The target was the DUF4406 domain-containing protein from Selenomonas, possibly just one domain of it: MKRYYISHPFTGNEEANLADAERIRAELKASYPNICFMNPLGMFGDGGTTDYCTALADAMELLSCCEAIILCPGWERSIGCRAEKAYAIHKGIKITYLNEFNAETAKEKNDECGADKR

The starting design was a 93-residue minibinder: QSAREILKKIVEKHKDNDDIIVLAALLFQAANSGSSSGRSVAISRLLKFFESSSPETKQAFLEVIKDSKDPEVKRIYKILQKSSDRKEIRENR

Predicted starting complex, target first:
């Protein structure tokens, strides 16, 4: 089963960001039942251990097991999301953006990933 | 200073260098691993990312962690410093 990492901002609006990330995960799962969507914010939303250092370290661990990252809106202003993107690039993990993803991973394989065959 | 304190300092000082933030997070994992095998894996990940980083990023990261009193950070610093020295020698020869 493929594993896709959801990279979503958290700091500054934690409750809303957690809810939004979980909504995104659930919608993606409904569309792609054979993909495991990893939502790190869902893992730390219990209020007990969510500090910046722990979240960032856990993100690197989870991301190391994923085949793609999905960067959610607002990622450009999030230090954590930017670090996750940088690590993904280093590992050769596929970079996707939620606004353009729209369940289009297969399309990227057929159209945009076709550039790799050139 | 602990790996947590180092990560916080890097975020404050180097927030625009995404690679050094990754290095700091990987250092945090390595220094706070609960098992010998988990620590070894975390150090390997850190070393691989460090070796692929730009010379500027390598030096900036080493500068931030060089004065740490945390035994695990001090040990990791030596590993990273040796890696950086080996590459410099090869490039200068």
């Amino acid at each position: 089963m493929k594993r896709y990492y959801i990279s979503h901002p958290f700091t500054g609006n934690e409750e809303a960001n957690l809810a939004d990330a979980e909504r995104i995960r659930a919608e993606l799962k409904a569309s792609y039942p054979n993909i495991c969507f990893m939502n790190p914010l869902g893992m730390f939303g219990d209020g007990g251990t969510t500090d910046y250092c722990t979240a960032l370290a856990d993100a690197m661990e989870l991301l190391s097991c994923c085949e793609a990252i999905i960067l959610c809106p607002g990622w450009e202003r999030s230090i954590g999301c930017r670090a996750e993107k940088a690590y993904a690039i280093h590992k050769g993990i596929k970079i996707t953006y939620l606004n353009e993803f729209n369940a289009e991973t297969a399309k990227e394989k057929n159209d945009e990933c076709g550039a790799d065959k050139r | 200073q602990s790996a947590r304190e180092i990560l916080k300092k890097i975020v404050e000082k180097h927030k625009d260098n995404d690679d050094i933030i990754v290095l700091a997070a990987l250092l945090f994992q390595a220094a706070n691993s609960g098992s010998s095998s988990g620590r070894s894996v975390a150090i390997s990940r850190l070393l691989k990312f460090f070796e692929s980083s730009s010379p500027e990023t390598k030096q900036a990261f080493l500068e931030v962690i060089k004065d740490s009193k945390d035994p695990e950070v001090k040990r990791i610093y030596k590993i990273l410093q040796k890696s950086s020295d080996r590459k410099e020698i090869r490039e200068n020869r």

The site was mostly helical. One stretch of the target ran from Asp51 to Ser64, with acidic side chains flanking Cys53, Leu56 and Ala57. Another offered Ile79, Arg82, Ala83, Tyr87 and His90. The binder met them with its first three helices.

Every structure and binding outcome here was computed, not measured. All mutations were in the binder, and each trial was built on the running best and compared with it.

## Trial 1

We began with valine in place of Ile21 and aspartate in place of Ser52. Ile21 had rested on the target's Ile79 and Ala83, and Ser52 had hydrogen-bonded to its His90. Predicted binding improved, and both mutations were carried forward.

The smaller valine kept the same partners, while aspartate held the hydrogen bond and also packed against the histidine. A carboxylate is a good acceptor for a histidine ring, so this may have helped, though the mutations were not tested separately.

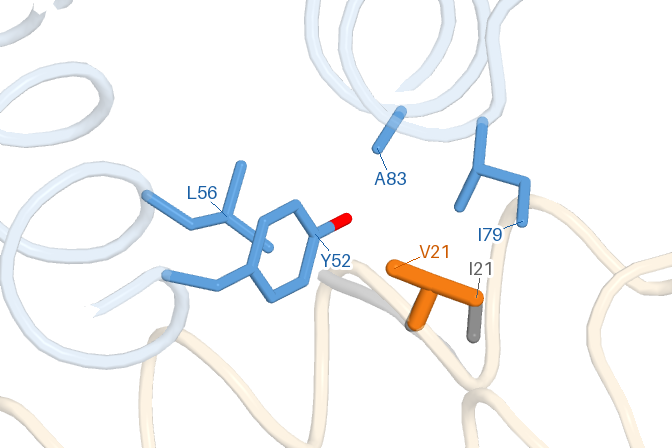
Valine in place of Ile21 near the target's Tyr52, Leu56, Ile79 and Ala83, with the old side chain gray, the new one orange and target residues blue. The close-ups each come from a single predicted structure, whose polar contacts are dashed; the text counts only contacts that most of the models share.

## Trial 2

Histidine went in place of Phe28, which had covered the target's Cys53, Thr54 and Ala57, and leucine in place of Phe49, which had lain against its Tyr87 and His90. With these introduced, the model showed much looser binding.

Histidine only grazed the target's Ala57, leucine reached just its His90, and the binder's Asp52 lost its hydrogen bond. Giving up two broad, nonpolar rings probably left both patches poorly covered.

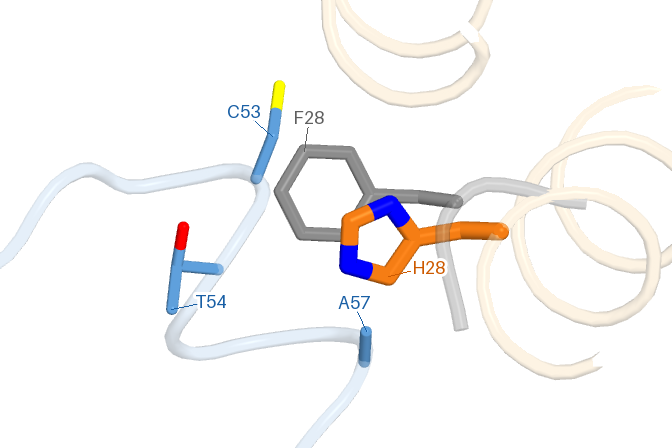
Histidine in place of Phe28, with the target's Cys53, Thr54 and Ala57.

## Trial 3

Next came glutamine in place of Arg4 and asparagine in place of Asp18. The old residues had formed salt bridges with the target's Asp51 and Arg82, respectively. Introduced into the running best, the pair produced a predicted loss in binding.

Both bridges vanished, although glutamine still touched the target's Cys53 and asparagine hydrogen-bonded to its Arg82. The binder's Lys15 also left the target's Ile79. Neutral amides were apparently poor substitutes for paired charges.

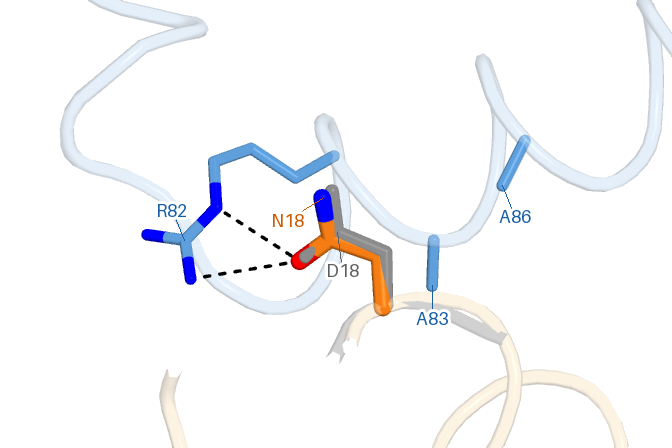
Asparagine in place of Asp18, with the target's Arg82, Ala83 and Ala86.

## Trial 4

This trial put proline in place of Lys15, isoleucine in place of Val21 and glutamate in place of Gln29. On the target, Lys15 had touched Ile79, Val21 had touched Ile79 and Ala83, and Gln29 had hydrogen-bonded to Glu61. Against the running best, the computed effect on binding was negative.

Proline's backbone hydrogen-bonded to the target's Arg82, and isoleucine kept valine's partners. Glutamate, however, sat close to the target's Glu61, making repulsion a plausible contributor.

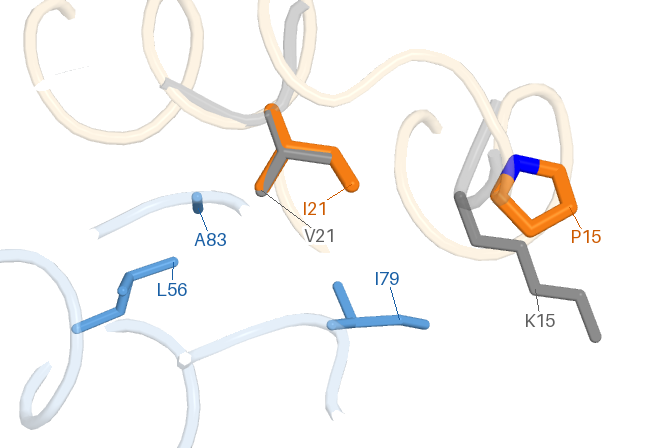
Isoleucine in place of Val21 and proline in place of Lys15, with the target's Leu56, Ile79 and Ala83.

## Trial 5

Here we had aspartate in place of Ala25, leucine in place of Lys48 and glutamine in place of Asp52. Ala25 had packed against the target's Leu56, and the other two against its His90. Predicted binding worsened sharply.

No reliable bound arrangement emerged, so there were no new contacts to read. Pressing a charge against a nonpolar surface could have been costly, as could disturbing both histidine contacts.

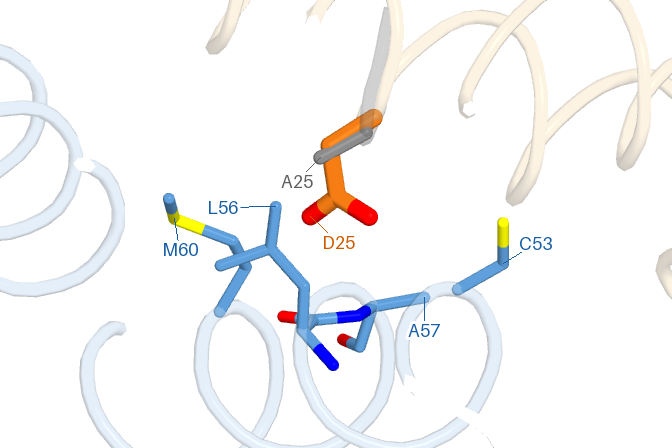
Aspartate in place of Ala25, laid onto the earlier design's pose, with the target's Cys53, Leu56, Ala57 and Met60.

## Trial 6

Phenylalanine went in place of Ala25, lysine in place of Leu26 and tryptophan in place of Phe49. On the target, Ala25 had met Leu56, Leu26 had met Tyr87, and Phe49 had met Tyr87 and His90. The modelled result was far looser binding.

The binder could not be placed with confidence. Two larger rings and a new charge may have disrupted the nonpolar fit, but their effects could not be separated.

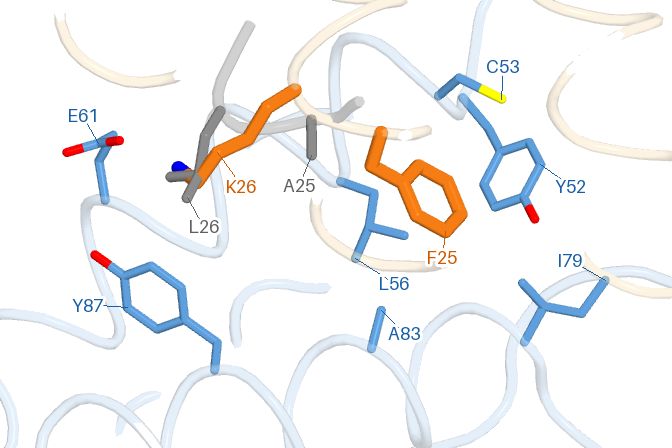
Phenylalanine in place of Ala25 and lysine in place of Leu26, with target residues including Leu56, Glu61 and Tyr87.

## Trial 7

We then saw phenylalanine in place of Lys15, which had leaned on the target's Ile79, and tryptophan in place of Asp18, the partner of its Arg82. Together they produced a large loss in predicted binding.

Again the model settled on no trustworthy complex. Tryptophan could not supply the salt bridge, and the added bulk may have been hard to accommodate.

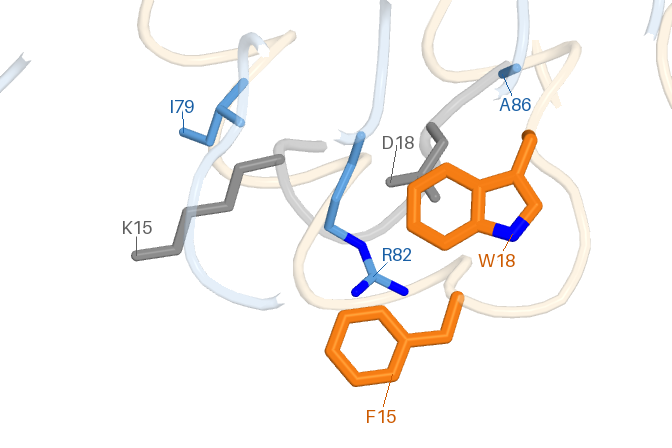
Tryptophan in place of Asp18 and phenylalanine in place of Lys15, with the target's Ile79, Arg82 and Ala86.

## Trial 8

The mutations were valine in place of Leu26, asparagine in place of Arg45 and tyrosine in place of Phe49. Leu26 and Phe49 had shared the target's Tyr87, and Arg45 had paired with its Glu61. Computed binding was essentially flat, and the running best stayed.

Valine scarcely reached the target's Tyr87, but tyrosine preserved phenylalanine's contacts. Asparagine traded the salt bridge for hydrogen bonds to the target's Tyr87 and Lys91, while the binder's Ala25 and Gln29 gained contacts. Gains and losses seemed to cancel.

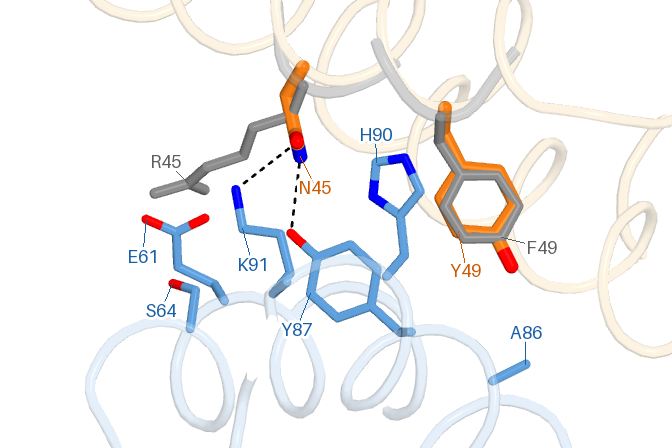
Tyrosine in place of Phe49 and asparagine in place of Arg45, with target residues including Glu61, Tyr87, His90 and Lys91.

## Trial 9

This time it was asparagine in place of Val22, leucine in place of Gln29 and glutamine in place of Arg45. Val22 had sat on the target's Ala83 and Tyr87, and the other two had engaged its Glu61. Predicted binding became much worse.

No convincing pose was found. Possibly the chemistry was backwards, with a polar amide on a nonpolar patch and a hydrocarbon beside an acid.

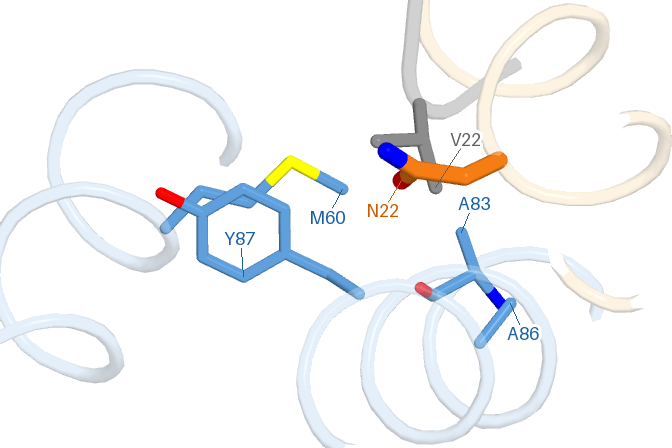
Asparagine in place of Val22, with the target's Met60, Ala83, Ala86 and Tyr87.

## Trial 10

Glutamine went in place of Asp18, which had paired with the target's Arg82, and leucine in place of Phe49, which had covered its Tyr87 and His90. With both introduced, the model pointed to far looser binding.

The binder adopted a different pose. Glutamine met the target's Ser64 backbone and Cys65, and leucine had no consistent partner. Losing two anchors together probably let the original arrangement go.

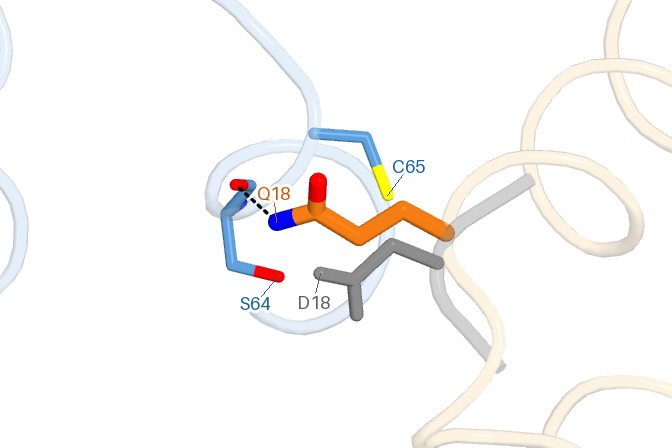
Glutamine in place of Asp18, with the old binder laid onto the new pose and the target's Ser64 and Cys65 drawn.

## Trial 11

Next were leucine in place of Ile20, lysine in place of Gln29 and lysine in place of Arg45. Ile20 had no regular target contact, while the other two had engaged the target's Glu61. The set produced a predicted gain in binding and became the running best.

Lys29 formed a salt bridge with the target's Asp58, whereas Lys45 only brushed its Ser64 and Tyr87, and Leu20 still had no steady partner. A positive charge at 29 plausibly suited this acidic stretch, consistent with the earlier glutamate result.

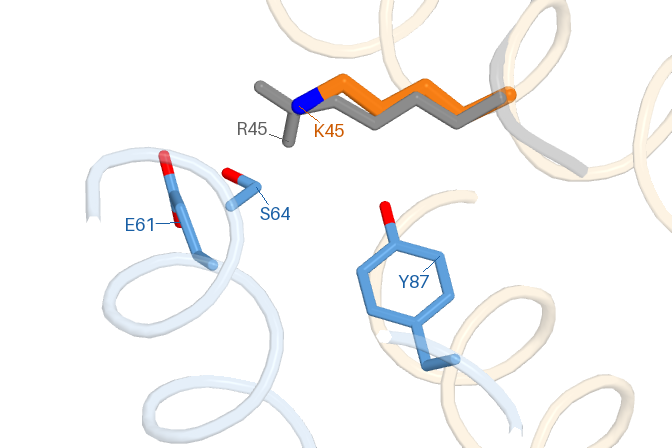
Lysine in place of Arg45, with the target's Glu61, Ser64 and Tyr87.

## Trial 12

This trial brought methionine in place of Phe28, glutamine in place of Lys48 and aspartate in place of Phe49. On the target, Phe28 had covered Cys53, Thr54 and Ala57, Lys48 had grazed His90, and Phe49 had covered Tyr87 and His90. The computed effect on binding was strongly negative.

The model gave no dependable complex. As in trial 2, both rings were gone, which again suggested that at least one was important.

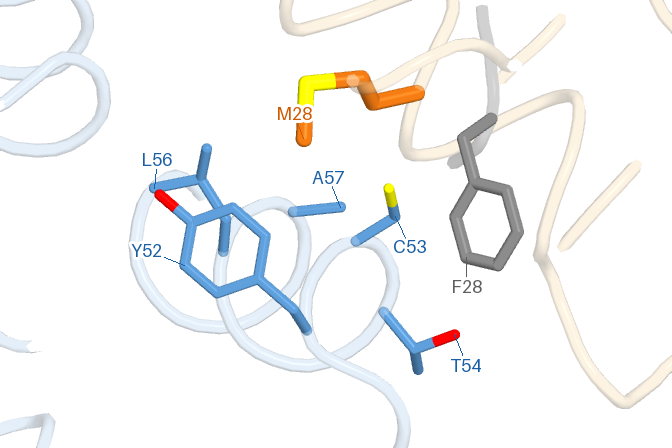
Methionine in place of Phe28, with the target's Tyr52, Cys53, Thr54, Leu56 and Ala57.

## Trial 13

Here it was asparagine in place of Leu7, isoleucine in place of Leu26 and leucine in place of Lys48. The old residues had touched the target's Cys53, Tyr87 and, lightly, His90, respectively. Predicted binding worsened.

Asparagine still met the target's Cys53, isoleucine only skimmed its Met60 and Tyr87, and Leu48 had no lasting contact. Thinner nonpolar packing was a likely cause.

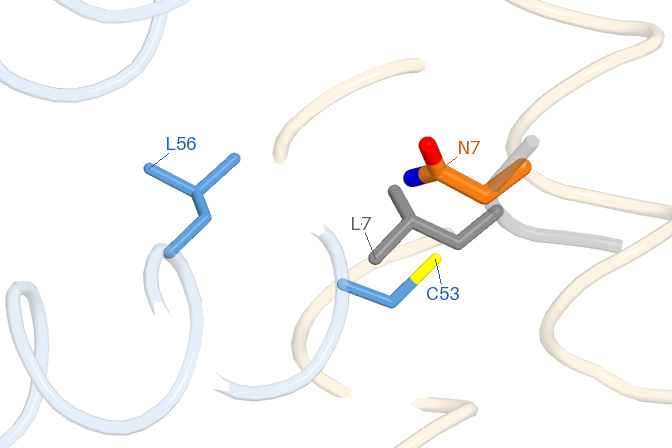
Asparagine in place of Leu7, with the target's Cys53 and Leu56.

## Trial 14

Phenylalanine went in place of Leu7, leucine in place of Val11 and alanine in place of Ser83. Leu7 had touched the target's Cys53, Val11 had touched its Tyr52 and Ile79, and Ser83 had no steady target partner. The model showed tighter binding, and all three were kept.

Phenylalanine spanned the target's Cys53 and Leu56, while the binder's Ala25 lost contact with that leucine. Leu11 retained only the target's Tyr52, and the new alanine remained outside the interface. The ring's wider coverage may have helped, though it was not isolated.

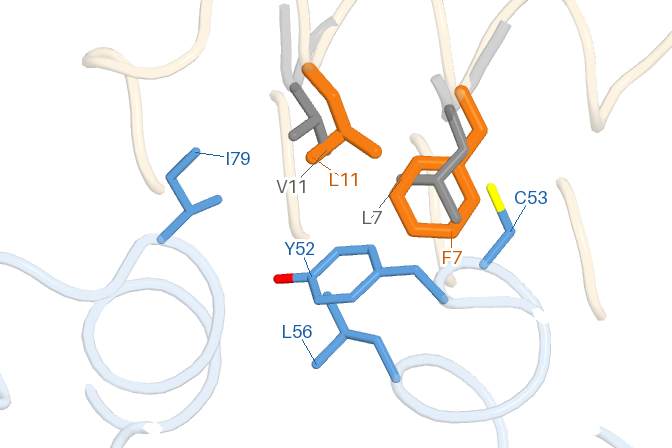
Phenylalanine in place of Leu7 and leucine in place of Val11, with the target's Tyr52, Cys53, Leu56 and Ile79.

## Trial 15

Then came tryptophan in place of Ala25, by now against the target's Ala57 and Met60, and asparagine in place of Phe28, which lay on its Cys53 and Thr54. The pair produced a loss in predicted binding.

Tryptophan reached the target's Ala57, Met60, Glu61 and Tyr87, and hydrogen-bonded to the Ala57 backbone. But asparagine held no steady contact, the binder's Val22 and Leu26 each lost packing, and its Lys29 lost the salt bridge. The large ring may have gained contacts at its neighbours' expense.

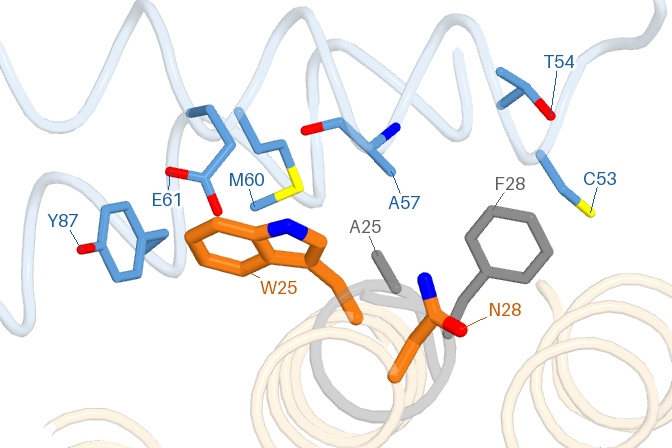
Tryptophan in place of Ala25 and asparagine in place of Phe28, with target residues including Cys53, Ala57, Met60 and Tyr87.

## Trial 16

The mutations were methionine in place of Gln1, arginine in place of Lys45 and glycine in place of Asn92. Only Lys45 had a regular partner, now pairing with the target's Glu61. Computed binding was about level, so the running best stood.

Arginine kept that bridge and added a hydrogen bond to the target's Ser64, while the terminal mutations stayed clear. Either positive side chain appeared to serve.

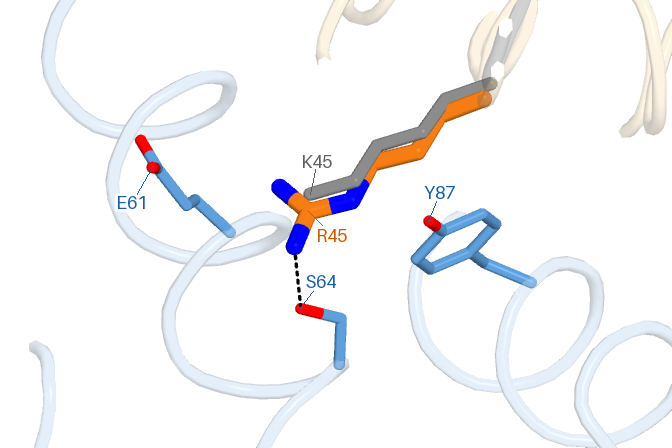
Arginine in place of Lys45, with the target's Glu61, Ser64 and Tyr87.

## Trial 17

Now it was leucine in place of Arg4, glutamate in place of Phe7 and asparagine in place of Asp16. Arg4 and Asp16 had formed salt bridges with the target's Asp51 and Arg82, respectively, and Phe7 had covered its Cys53 and Leu56. Predicted binding fell steeply.

Both bridges disappeared, and the packing around the binder's Ala25 and Leu26 shifted. Glutamate touched the target's Tyr52 and Cys53 but lay near its Asp51, probably adding repulsion to the lost attraction.

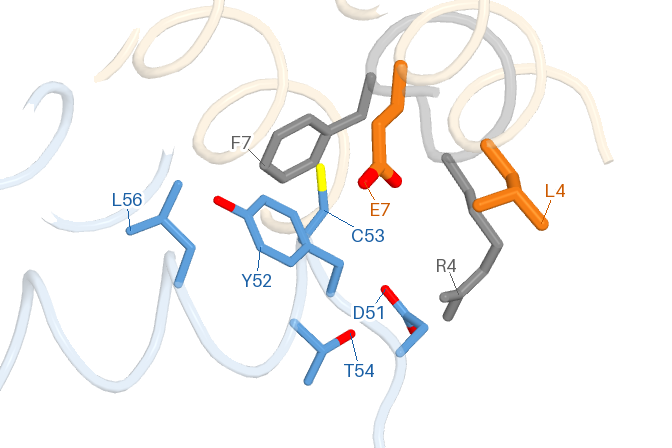
Glutamate in place of Phe7 and leucine in place of Arg4, with target residues including Asp51, Cys53 and Leu56.

## Trial 18

Alanine went in place of both Leu23 and Arg86, neither of which had consistently touched the target. The model showed steady binding, and the running best was retained.

The alanines made no regular contacts either, which likely explained why so little changed.

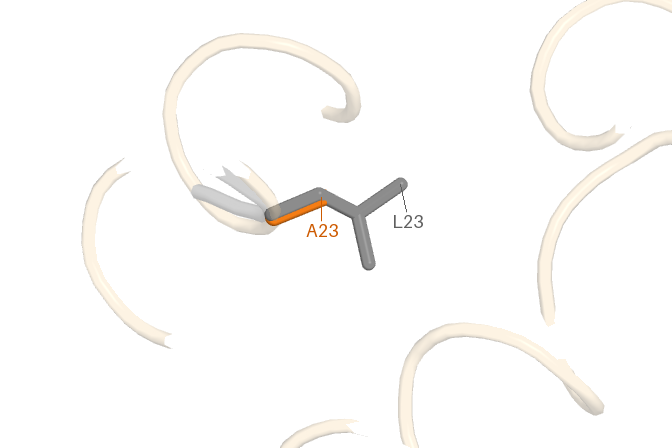
Alanine in place of Leu23, with no target residue close enough to draw.

## What the predictions favored

The overall best was the design from trial 14: QSAREIFKKILEKHKDNDDLVVLAALLFKAANSGSSSGRSVAISKLLKFFEDSSPETKQAFLEVIKDSKDPEVKRIYKILQKASDRKEIRENR

It carried the mutations of trials 1, 11 and 14. Its interface was modelled with confidence, and its predicted binding was far better than the starting design's.

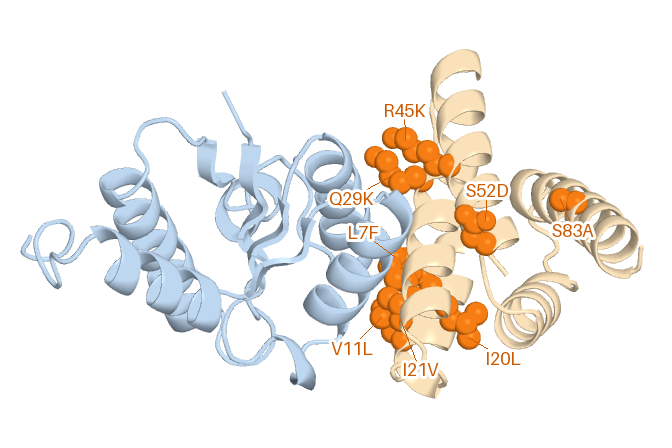
The whole final complex, with the target pale blue, the binder pale orange and side chains that differ from the start as orange spheres.

Because mutations came in groups, the preferences at individual positions remained inferences. The predictions favored a nonpolar centre, with the binder's Phe7, Leu11 and Phe28 covering the target's Tyr52, Cys53, Thr54 and Leu56. Compact side chains at binder positions 21, 22 and 25 suited the target's Ala57, Met60, Ile79 and Ala83. The target's Tyr87 was well served by leucine at 26 and by phenylalanine or tyrosine at 49, a ring that also met its His90.

Around this centre, the predictions favored complementary charges. The binder's Arg4, Lys29 and lysine or arginine at 45 faced the target's Asp51, Asp58 and Glu61, although losing the last of these pairings could be offset. The binder's Asp16 and Asp18 paired with the target's Arg82, and its Asp52 hydrogen-bonded to the target's His90.

What the predictions advised against was placing acids at binder positions 7 or 29, removing the charges at 4 and 18, giving up the rings at 28 and 49, and adding bulk at 25 or polar groups at 22 and 25.